# Mutations in an antibody Fv designed against YhcF

The target is YhcF, a GntR-family DNA-binding transcriptional regulator from Bacillota.

Target sequence (residues cited without a prefix): MPWNFDNSIPIYLQIMNEIQRKIFSSELHPGDKLPSIRDLAKEANVNPNTMQKALQELEALGLIQTERTSGKFVTEEEAKILQLKESYIEDKLKPFLTEMKKLGLAKADVIDRITRCKEETT

Starting Fv (heavy chain H: and light chain L:, each numbered sequentially): VH: EVQLVQSGAEVKKPGSSVKVSCKASGGTFSSSPLSWVRQAPGQGLEWMGGIHLLFGILNYAQKFQGRVTITADESTSTAYMELSSLRSEDTAVYYCARYVRKPEVRIIWGQGTLVTVSS VL: NFMLTQPHSVSESPGKTVTISCTRSSRSAWNPVKYWYQQRPGSAPTTVIYRDDERPSGVPDRFSGSIDSSSNSASLTISGLKTEDEADYYCQSNGDRGLGGVFGGGTKLTVL

Predicted complex (target, then binder):
């Protein structure tokens, strides 16, 4: 559970991506309460302002909502979550498929290789 | 109101399989996670696996990987858990549990299905 | 991976207050205890606390939940204890990998 940041990428973007993955994987459910900015910044060993920027950007995307004195929560809008999850998946797939095409592979061959590829178990 | 109704108790022999059903009424079936949890006599709750149809997620606890299969039929609002290669240690009450957000967030539990594995 | 540890049993007299602890084995802001369940003998569990400190309708306000981030723990407090509160109580947090649930080992509450 330690945060492992790549210093070549803005820290707040990496925080955003981690939180998005938790939402898209249902580790955080629609309507779940998020930890406080203070607790998150402490765990990630980052400036609270950096954490707040990441959360503000997630709120701007519609993934997080603030309830007045109660804190921040994952949106209850499941359609929004699904829409953003599909976009996130597309953003991973398109560059991957582009690279495979540059190597001379047809989509069918890529699919065949994925089918034969064993996943690492944990 | 949301309810989960499970299939009836079963008595099974070691080495066989059991398939427990969980029918949901009320609310939208595919838009909430549904988990299978078991409880051996006198023991605590043990998560076995879960499914979320809308988000396309299916996960199993490592202990049951390879022996448990969770499926769902959206048209009948029914989830299934099949446990194979049964042993006497698999004797337990098997629950389905569903995360529900309206009117308030909570976990709704089925009534439980006793599966007895006797040698 | 982490565990949630609860005391095996607690007891207290009617009218008094009892607190049941739930301690996470490793520190994490992400997977705090979110749920508490009550299970009476022969019955399925029912939710008494969600979102760490909220009660579903129908749950008496003498049930309360709290989080202590500094000790990596959560607590269920039952004030004005009644004999019908005698049950097993489980805490739960979300798991690290999607739909998984991590349960505490359970606490048997006896009302003497």
């Amino acid at each position: 559970m330690p945060w492992n940041f790549d210093n070549s990428i803005p820290i707040y973007l990496q925080i955003m991506n981690e939180i998005q993955r938790k939402i898209f994987s249902s580790e955080l459910h629609p309507g779940d309460k998020l930890p406080s900015i203070r607790d998150l910044a402490k765990e990630a060993n980052v400036n609270p302002n950096t954490m707040q920027k990441a959360l503000q950007e997630l709120e701007a995307l519609g993934l997080i909502q603030t309830e007045r004195t109660s804190g921040k929560f994952v949106t209850e809008e499941e359609a929004k979550i699904l829409q953003l999850k599909e976009s996130y998946i597309e953003d991973k797939l398109k560059p991957f498929l582009t690279e495979m095409k540059k190597l001379g592979l047809a989509k069918a061959d890529v699919i065949d290789r994925i089918t034969r590829c064993k996943e690492e178990t944990t | 109101e949301v309810q989960l109704v499970q299939s009836g108790a079963e008595v099974k022999k070691p080495g066989s399989s059991v398939k427990v059903s969980c029918k949901a009424s009320g609310g939208t079936f595919s838009s909430s996670p549904l988990s299978w949890v078991r409880q051996a006599p006198g023991q605590g709750l043990e998560w076995m696996g879960g499914i979320h149809l809308l988000f396309g997620i299916l996960n199993y606890a490592q202990k049951f990987q390879g022996r448990v299969t969770i499926t769902a039929d959206e048209s009948t609002s029914t989830a299934y858990m099949e446990l194979s290669s049964l042993r006497s240690e698999d004797t337990a009450v098997y629950y389905c549990a569903r995360y529900v957000r309206k009117p308030e967030v909570r976990i709704i539990w089925g009534q439980g299905t006793l599966v007895t594995v006797s040698s | 991976n982490f565990m949630l540890t609860q005391p095996h049993s607690v007891s207290e007299s009617p009218g008094k207050t009892v607190t049941i602890s739930c301690t996470r084995s490793s520190r994490s802001a992400w997977n705090p205890v979110k749920y508490w369940y009550q299970q009476r003998p022969g019955s399925a569990p029912t939710t008494v606390i969600y979102r760490d400190d909220e009660r579903p309708s129908g749950v008496p306000d003498r049930f309360s939940g709290s989080i202590d981030s500094s000790s990596n723990s959560a607590s269920l407090t039952i004030s004005g204890l009644k004999t019908e509160d005698e049950a097993d109580y489980y805490c739960q947090s979300n798991g690290d990998r999607g739909l998984g649930g991590v349960f505490g080992g359970g606490t048997k509450l006896t009302v003497l």

Every structure and binding outcome described here is computed rather than measured.

Mutant 1. Changing D to Y at position L:52 and G to M at position L:101 is predicted to be beneficial. In CDR-L2, the aspartate only grazes K33, whereas tyrosine lies against it and hydrogen-bonds to its backbone. Position L:101 has no stable contact either way, so the ring is the likelier contributor. Both mutations enter the parent sequence.

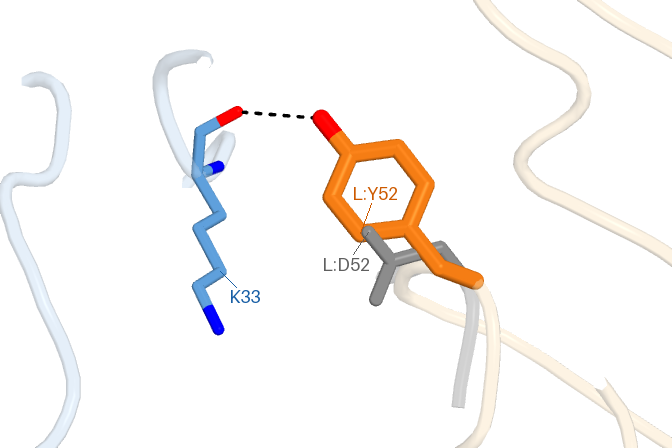
D to Y at position L:52 beside K33, with the old side chain gray, the new one orange and target residues blue. Dashes in these pictures mark polar contacts in a single prediction; a bond that most other predictions lack is treated as absent in the text.

Mutant 2. With P to T at position H:33, A to M at position L:29 and N to W at position L:31, the design ranks worse. Methionine reaches L40, but the backbone hydrogen bond to E43 disappears; tryptophan keeps the bond to E27. Elsewhere, H:Y99 releases H29 and D32, suggesting that extra bulk in CDR-L1 may disturb the wider fit.

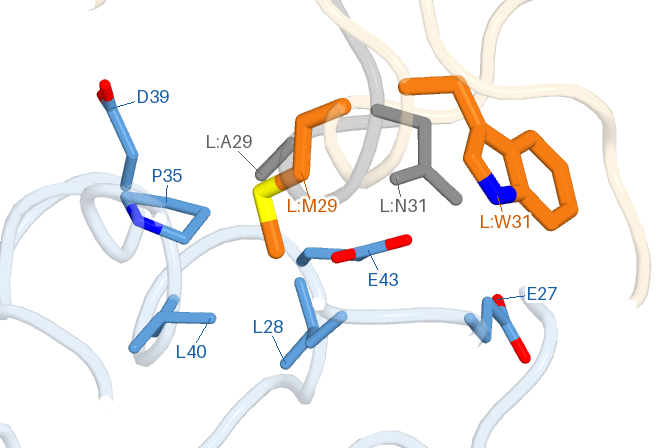
A to M at position L:29 and N to W at position L:31, with E27, P35, L40 and E43.

Mutant 3. Pairing P to L at position H:33 with Y to S at position H:99 comes out behind in the prediction. Leucine, like proline, merely brushes H29. The CDR-H3 tyrosine rests against H29 and hydrogen-bonds to D32 and the P30 backbone. Serine, probably too short to reach, keeps none of this.

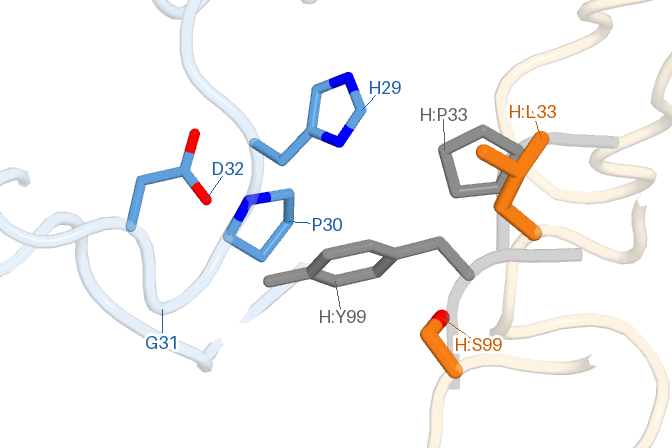
Y to S at position H:99 and P to L at position H:33, near H29, P30 and D32.

Mutant 4. N to R at position L:94, together with G to Y at position L:98, is predicted to be strongly deleterious. The parent's asparagine hydrogen-bonds to D32 and the E27 backbone, while its glycine skims S25 through E27. Larger residues may crowd CDR-L3, but the mutant cannot be placed reliably on the target, so its contacts are unknown.

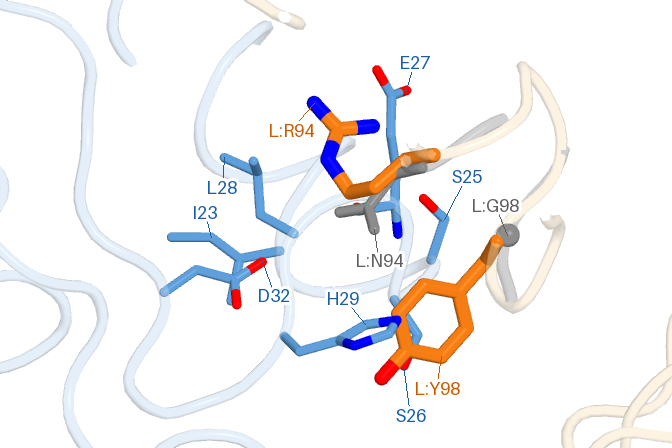
N to R at position L:94 and G to Y at position L:98, laid onto the parent's pose near S25, E27 and D32.

Mutant 5. The combination of L to Y at position H:34, H to S at position H:52 and N to R at position L:31 ranks better and becomes the parent sequence. None of the new residues contacts the target steadily, and the hydrogen bonds from L:31 to E27 and H:Y99 to D32 are lost. The contacts do not explain this gain.

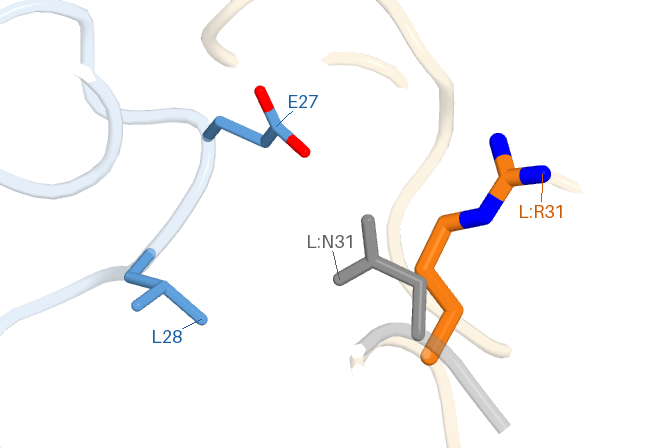
N to R at position L:31, with E27 and L28.

Mutant 6. Changing I to A at position H:57, R to Y at position H:101 and R to G at position L:51 is far inferior by the score. No dependable complex emerges. In the parent, H:I57 touches S25, H:R101 forms salt bridges with E76 and E78, and L:R51 pairs with E67 while lying against F73. Removing both positive charges plausibly spoils the match to these glutamates.

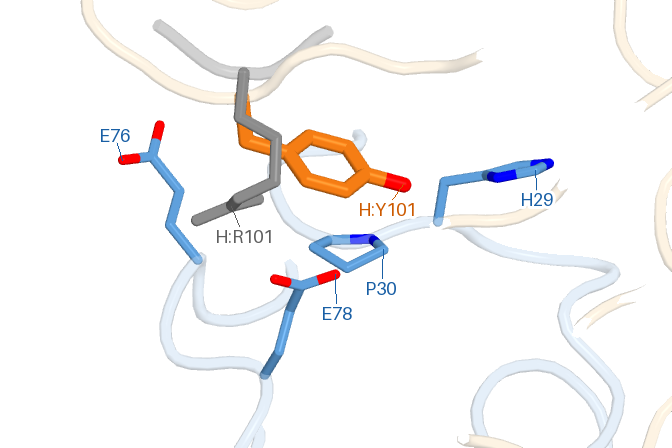
R to Y at position H:101, with P30, E76 and E78.

Mutant 7. With F to Y at position H:55 and W to D at position L:30, the design falls far behind in the prediction, and its placement is uncertain. The parent's phenylalanine contacts P30, E78, I81 and L82. Its tryptophan nestles among W3, I19, K22, L28, P35 and L40 and hydrogen-bonds to E43. A small, charged aspartate probably suits that largely hydrophobic pocket poorly.

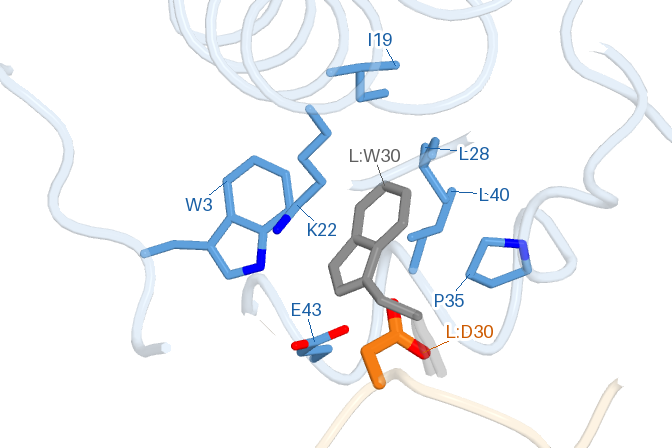
W to D at position L:30, laid onto the parent's pose among W3, I19, L28, P35 and L40.

Mutant 8. F to Y at position H:55, I to L at position H:57 and R to K at position L:97 together rank far worse. Tyrosine retains I81 and L82 but loses P30 and E78, perhaps shifting to accommodate its hydroxyl. Leucine still meets S25, and lysine gives up only a glancing contact with T122. L:L99 also loses its hold on S26, so the cost may be distributed.

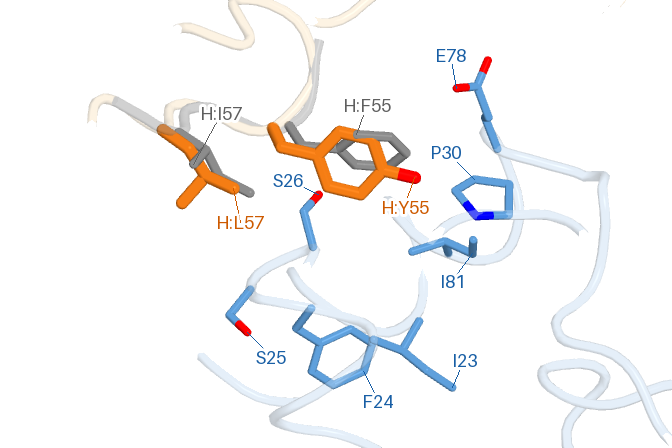
F to Y at position H:55 and I to L at position H:57, with S25, P30, E78 and I81.

Mutant 9. Combining S to T at position H:31, Y to N at position L:52 and G to L at position L:98 is predicted to be highly deleterious. Threonine gains a hydrogen bond to E78, and leucine settles against S25 and E27. However, asparagine hardly reaches K33, L:N94 loses its bond to D32, and H:F55 leaves P30 and E78. The new contacts apparently fail to offset these losses.

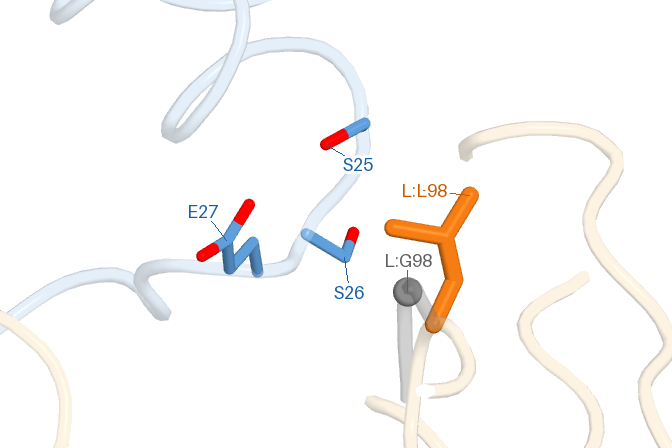
G to L at position L:98, beside S25, S26 and E27.

Mutant 10. The set of F to I at position H:55, R to T at position H:101 and L to M at position L:99 ranks much worse. Isoleucine contacts only K85, abandoning the surface the ring covers. Threonine touches E76 but cannot replace arginine's salt bridges. Methionine preserves the S26 contacts, which points toward the heavy-chain mutations as the cause.

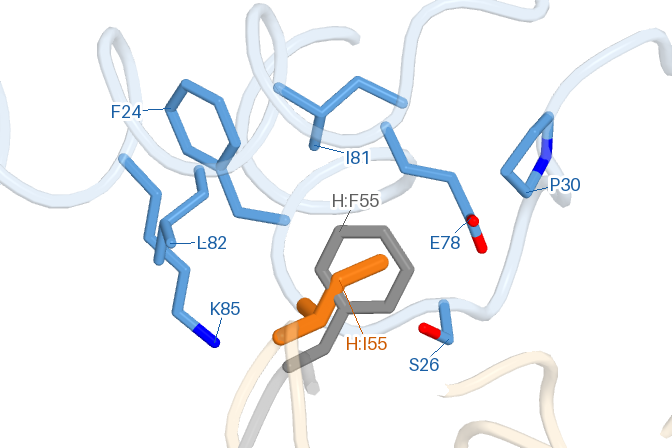
F to I at position H:55, with P30, E78, I81, L82 and K85.

Mutant 11. S to H at position H:31, K to S at position L:34 and G to K at position L:98 leave the design far behind in the prediction. Histidine stays marginal at E78, and the new lysine meets S25. D32 loses its salt bridge with L:34 and its hydrogen bond with L:N94, though it regains one with H:Y99. Poorer pairing with this aspartate may contribute, alongside reduced H:F55 packing.

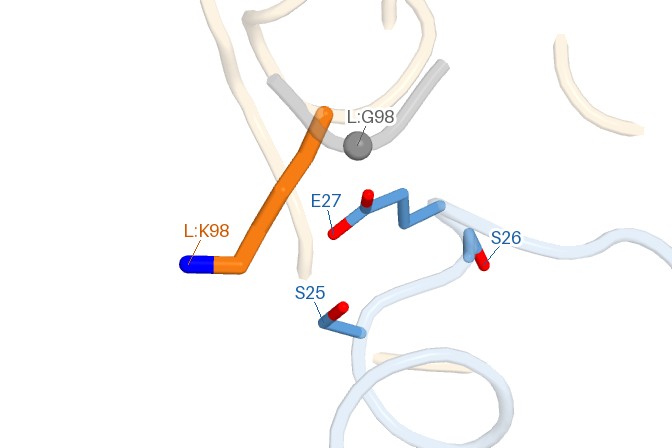
G to K at position L:98, beside S25, S26 and E27.

Mutant 12. Pairing I to Y at position H:57 with W to M at position L:30 is greatly inferior by the score. The prediction offers no trustworthy arrangement to inspect. Methionine is hydrophobic but lacks tryptophan's broad ring and its hydrogen-bond donor for E43, while tyrosine may be too bulky beside S25. Either could be responsible.

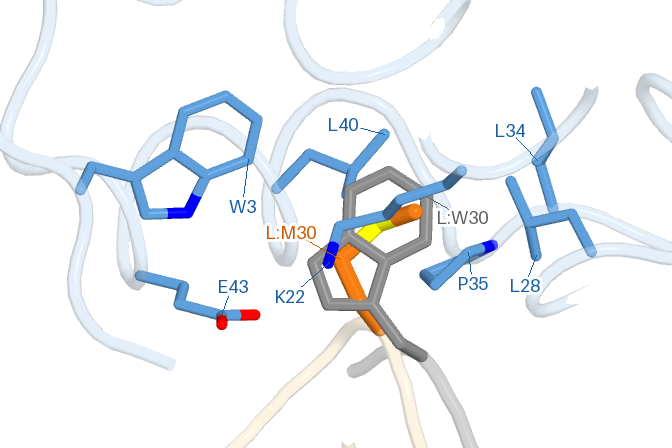
W to M at position L:30, among W3, K22, L28, P35, L40 and E43.

Mutant 13. With R to Y at position H:101, R to N at position L:97 and G to L at position L:98, the design ranks far worse. Tyrosine still lies against P30 and E78 but forms no salt bridges, suggesting that packing cannot substitute for charge here. In CDR-L3, asparagine loses a faint T122 contact and leucine meets S25 and E27, while neighboring L:L99 loses its backbone bond to S26.

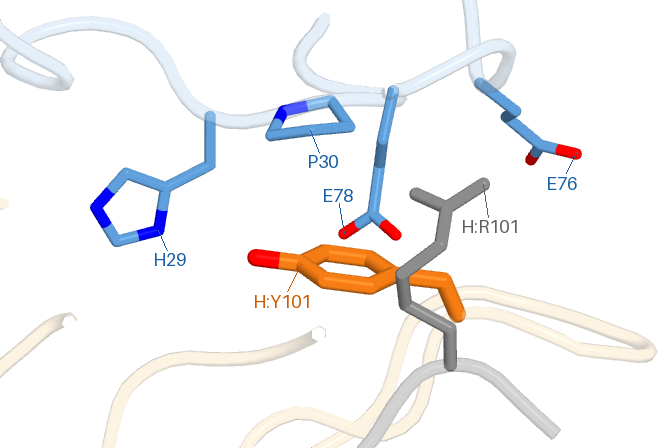
R to Y at position H:101, near H29, P30, E76 and E78.

Mutant 14. Changing T to S at position H:28, Y to R at position H:99 and G to P at position L:98 is predicted to be deleterious. Arginine trades packing against H29 for a hydrogen bond to the P30 backbone and a salt bridge with E76. Position H:28 has no stable contact before or after. Proline touches S25 but may restrict a backbone that needs glycine's freedom.

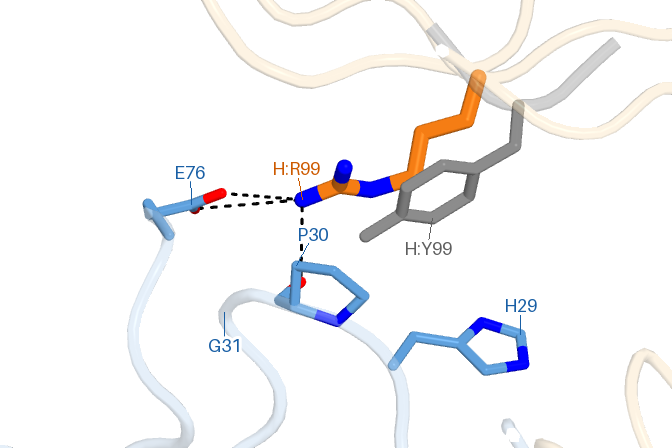
Y to R at position H:99, with H29, P30, G31 and E76.

Mutant 15. I to V at position H:57, Y to R at position H:99 and A to P at position L:29 together come out ahead in the prediction, and all enter the parent sequence. Valine contacts S26 as well as S25, and proline adds E43 to alanine's P35 contact. Arginine engages P30 and E76 just as in mutant 14, so the opposite outcomes probably reflect the accompanying mutations.

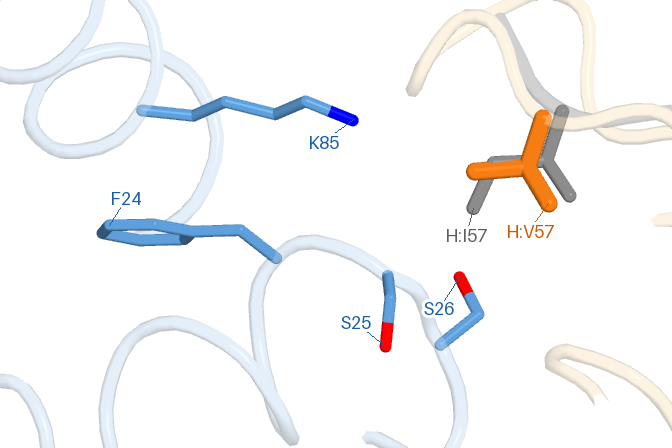
I to V at position H:57, with F24, S25, S26 and K85.

Mutant 16. The combination of F to Y at position H:55, R to N at position H:101 and K to S at position L:34 is inferior by the score. Tyrosine keeps the ring's contacts and adds a hydrogen bond to E78, but the other mutations remove salt bridges to E78 and D32. H:R99 switches from E76 to D32, which may cushion the loss.

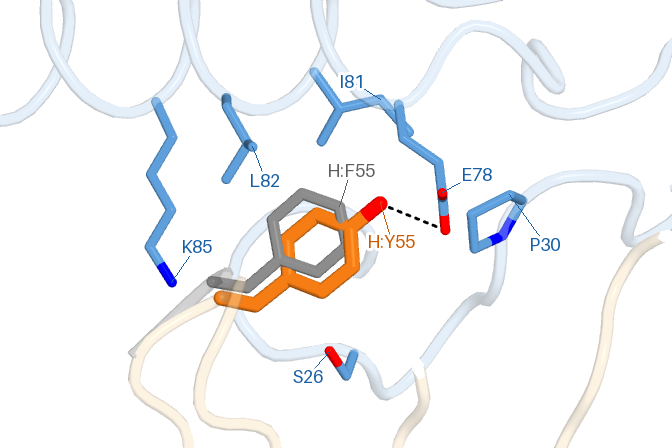
F to Y at position H:55, with E78, I81, L82 and K85.

Mutant 17. With F to H at position H:55, R to S at position L:51 and L to R at position L:99, the design ranks far worse. Its position on the target is unresolved. Histidine is a more polar partner for I81 and L82, serine cannot form the E67 salt bridge, and arginine replaces a leucine resting against S26. Any of these may contribute.

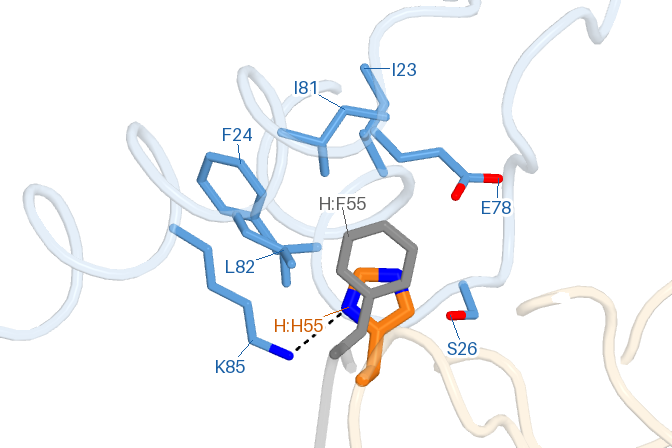
F to H at position H:55, near E78, I81, L82 and K85.

The best design overall is mutant 15, which also carries the mutations of mutants 1 and 5 and ranks far better than the start. In its confidently predicted interface, L:R31 forms a salt bridge with E27, although it also lies near the like-charged K22.

Final sequence: VH: EVQLVQSGAEVKKPGSSVKVSCKASGGTFSSSPYSWVRQAPGQGLEWMGGISLLFGVLNYAQKFQGRVTITADESTSTAYMELSSLRSEDTAVYYCARRVRKPEVRIIWGQGTLVTVSS VL: NFMLTQPHSVSESPGKTVTISCTRSSRSPWRPVKYWYQQRPGSAPTTVIYRYDERPSGVPDRFSGSIDSSSNSASLTISGLKTEDEADYYCQSNGDRGLGMVFGGGTKLTVL

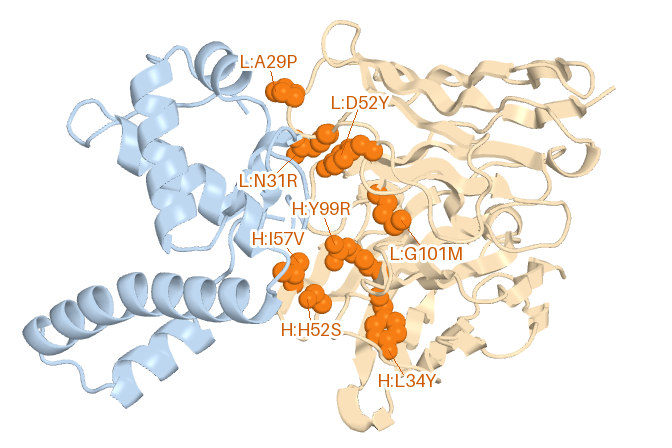
The whole final complex, with the target pale blue, the binder pale orange and side chains that differ from the start as orange spheres.

Because every mutant combines mutations, this target's preferences at single positions are inferences. The predictions favor two aromatic anchors: tryptophan at L:30 in the pocket around W3, I19 and L40, and phenylalanine at H:55 against I81 and L82. They also favor positive side chains facing the target's acids, with H:R101 at E78, L:K34 at D32 and L:R51 at E67. Arginine at H:99 can serve E76, though it does not guarantee a gain.

Around these, the predictions favor asparagine at L:94 for hydrogen bonds to E27 and D32, tyrosine at L:52 against K33, leucine at L:99 against S26, and compact residues such as H:V57 and L:P29. They argue against replacing either aromatic anchor, removing the positive charges, or giving L:G98 a side chain, even one that adds contacts.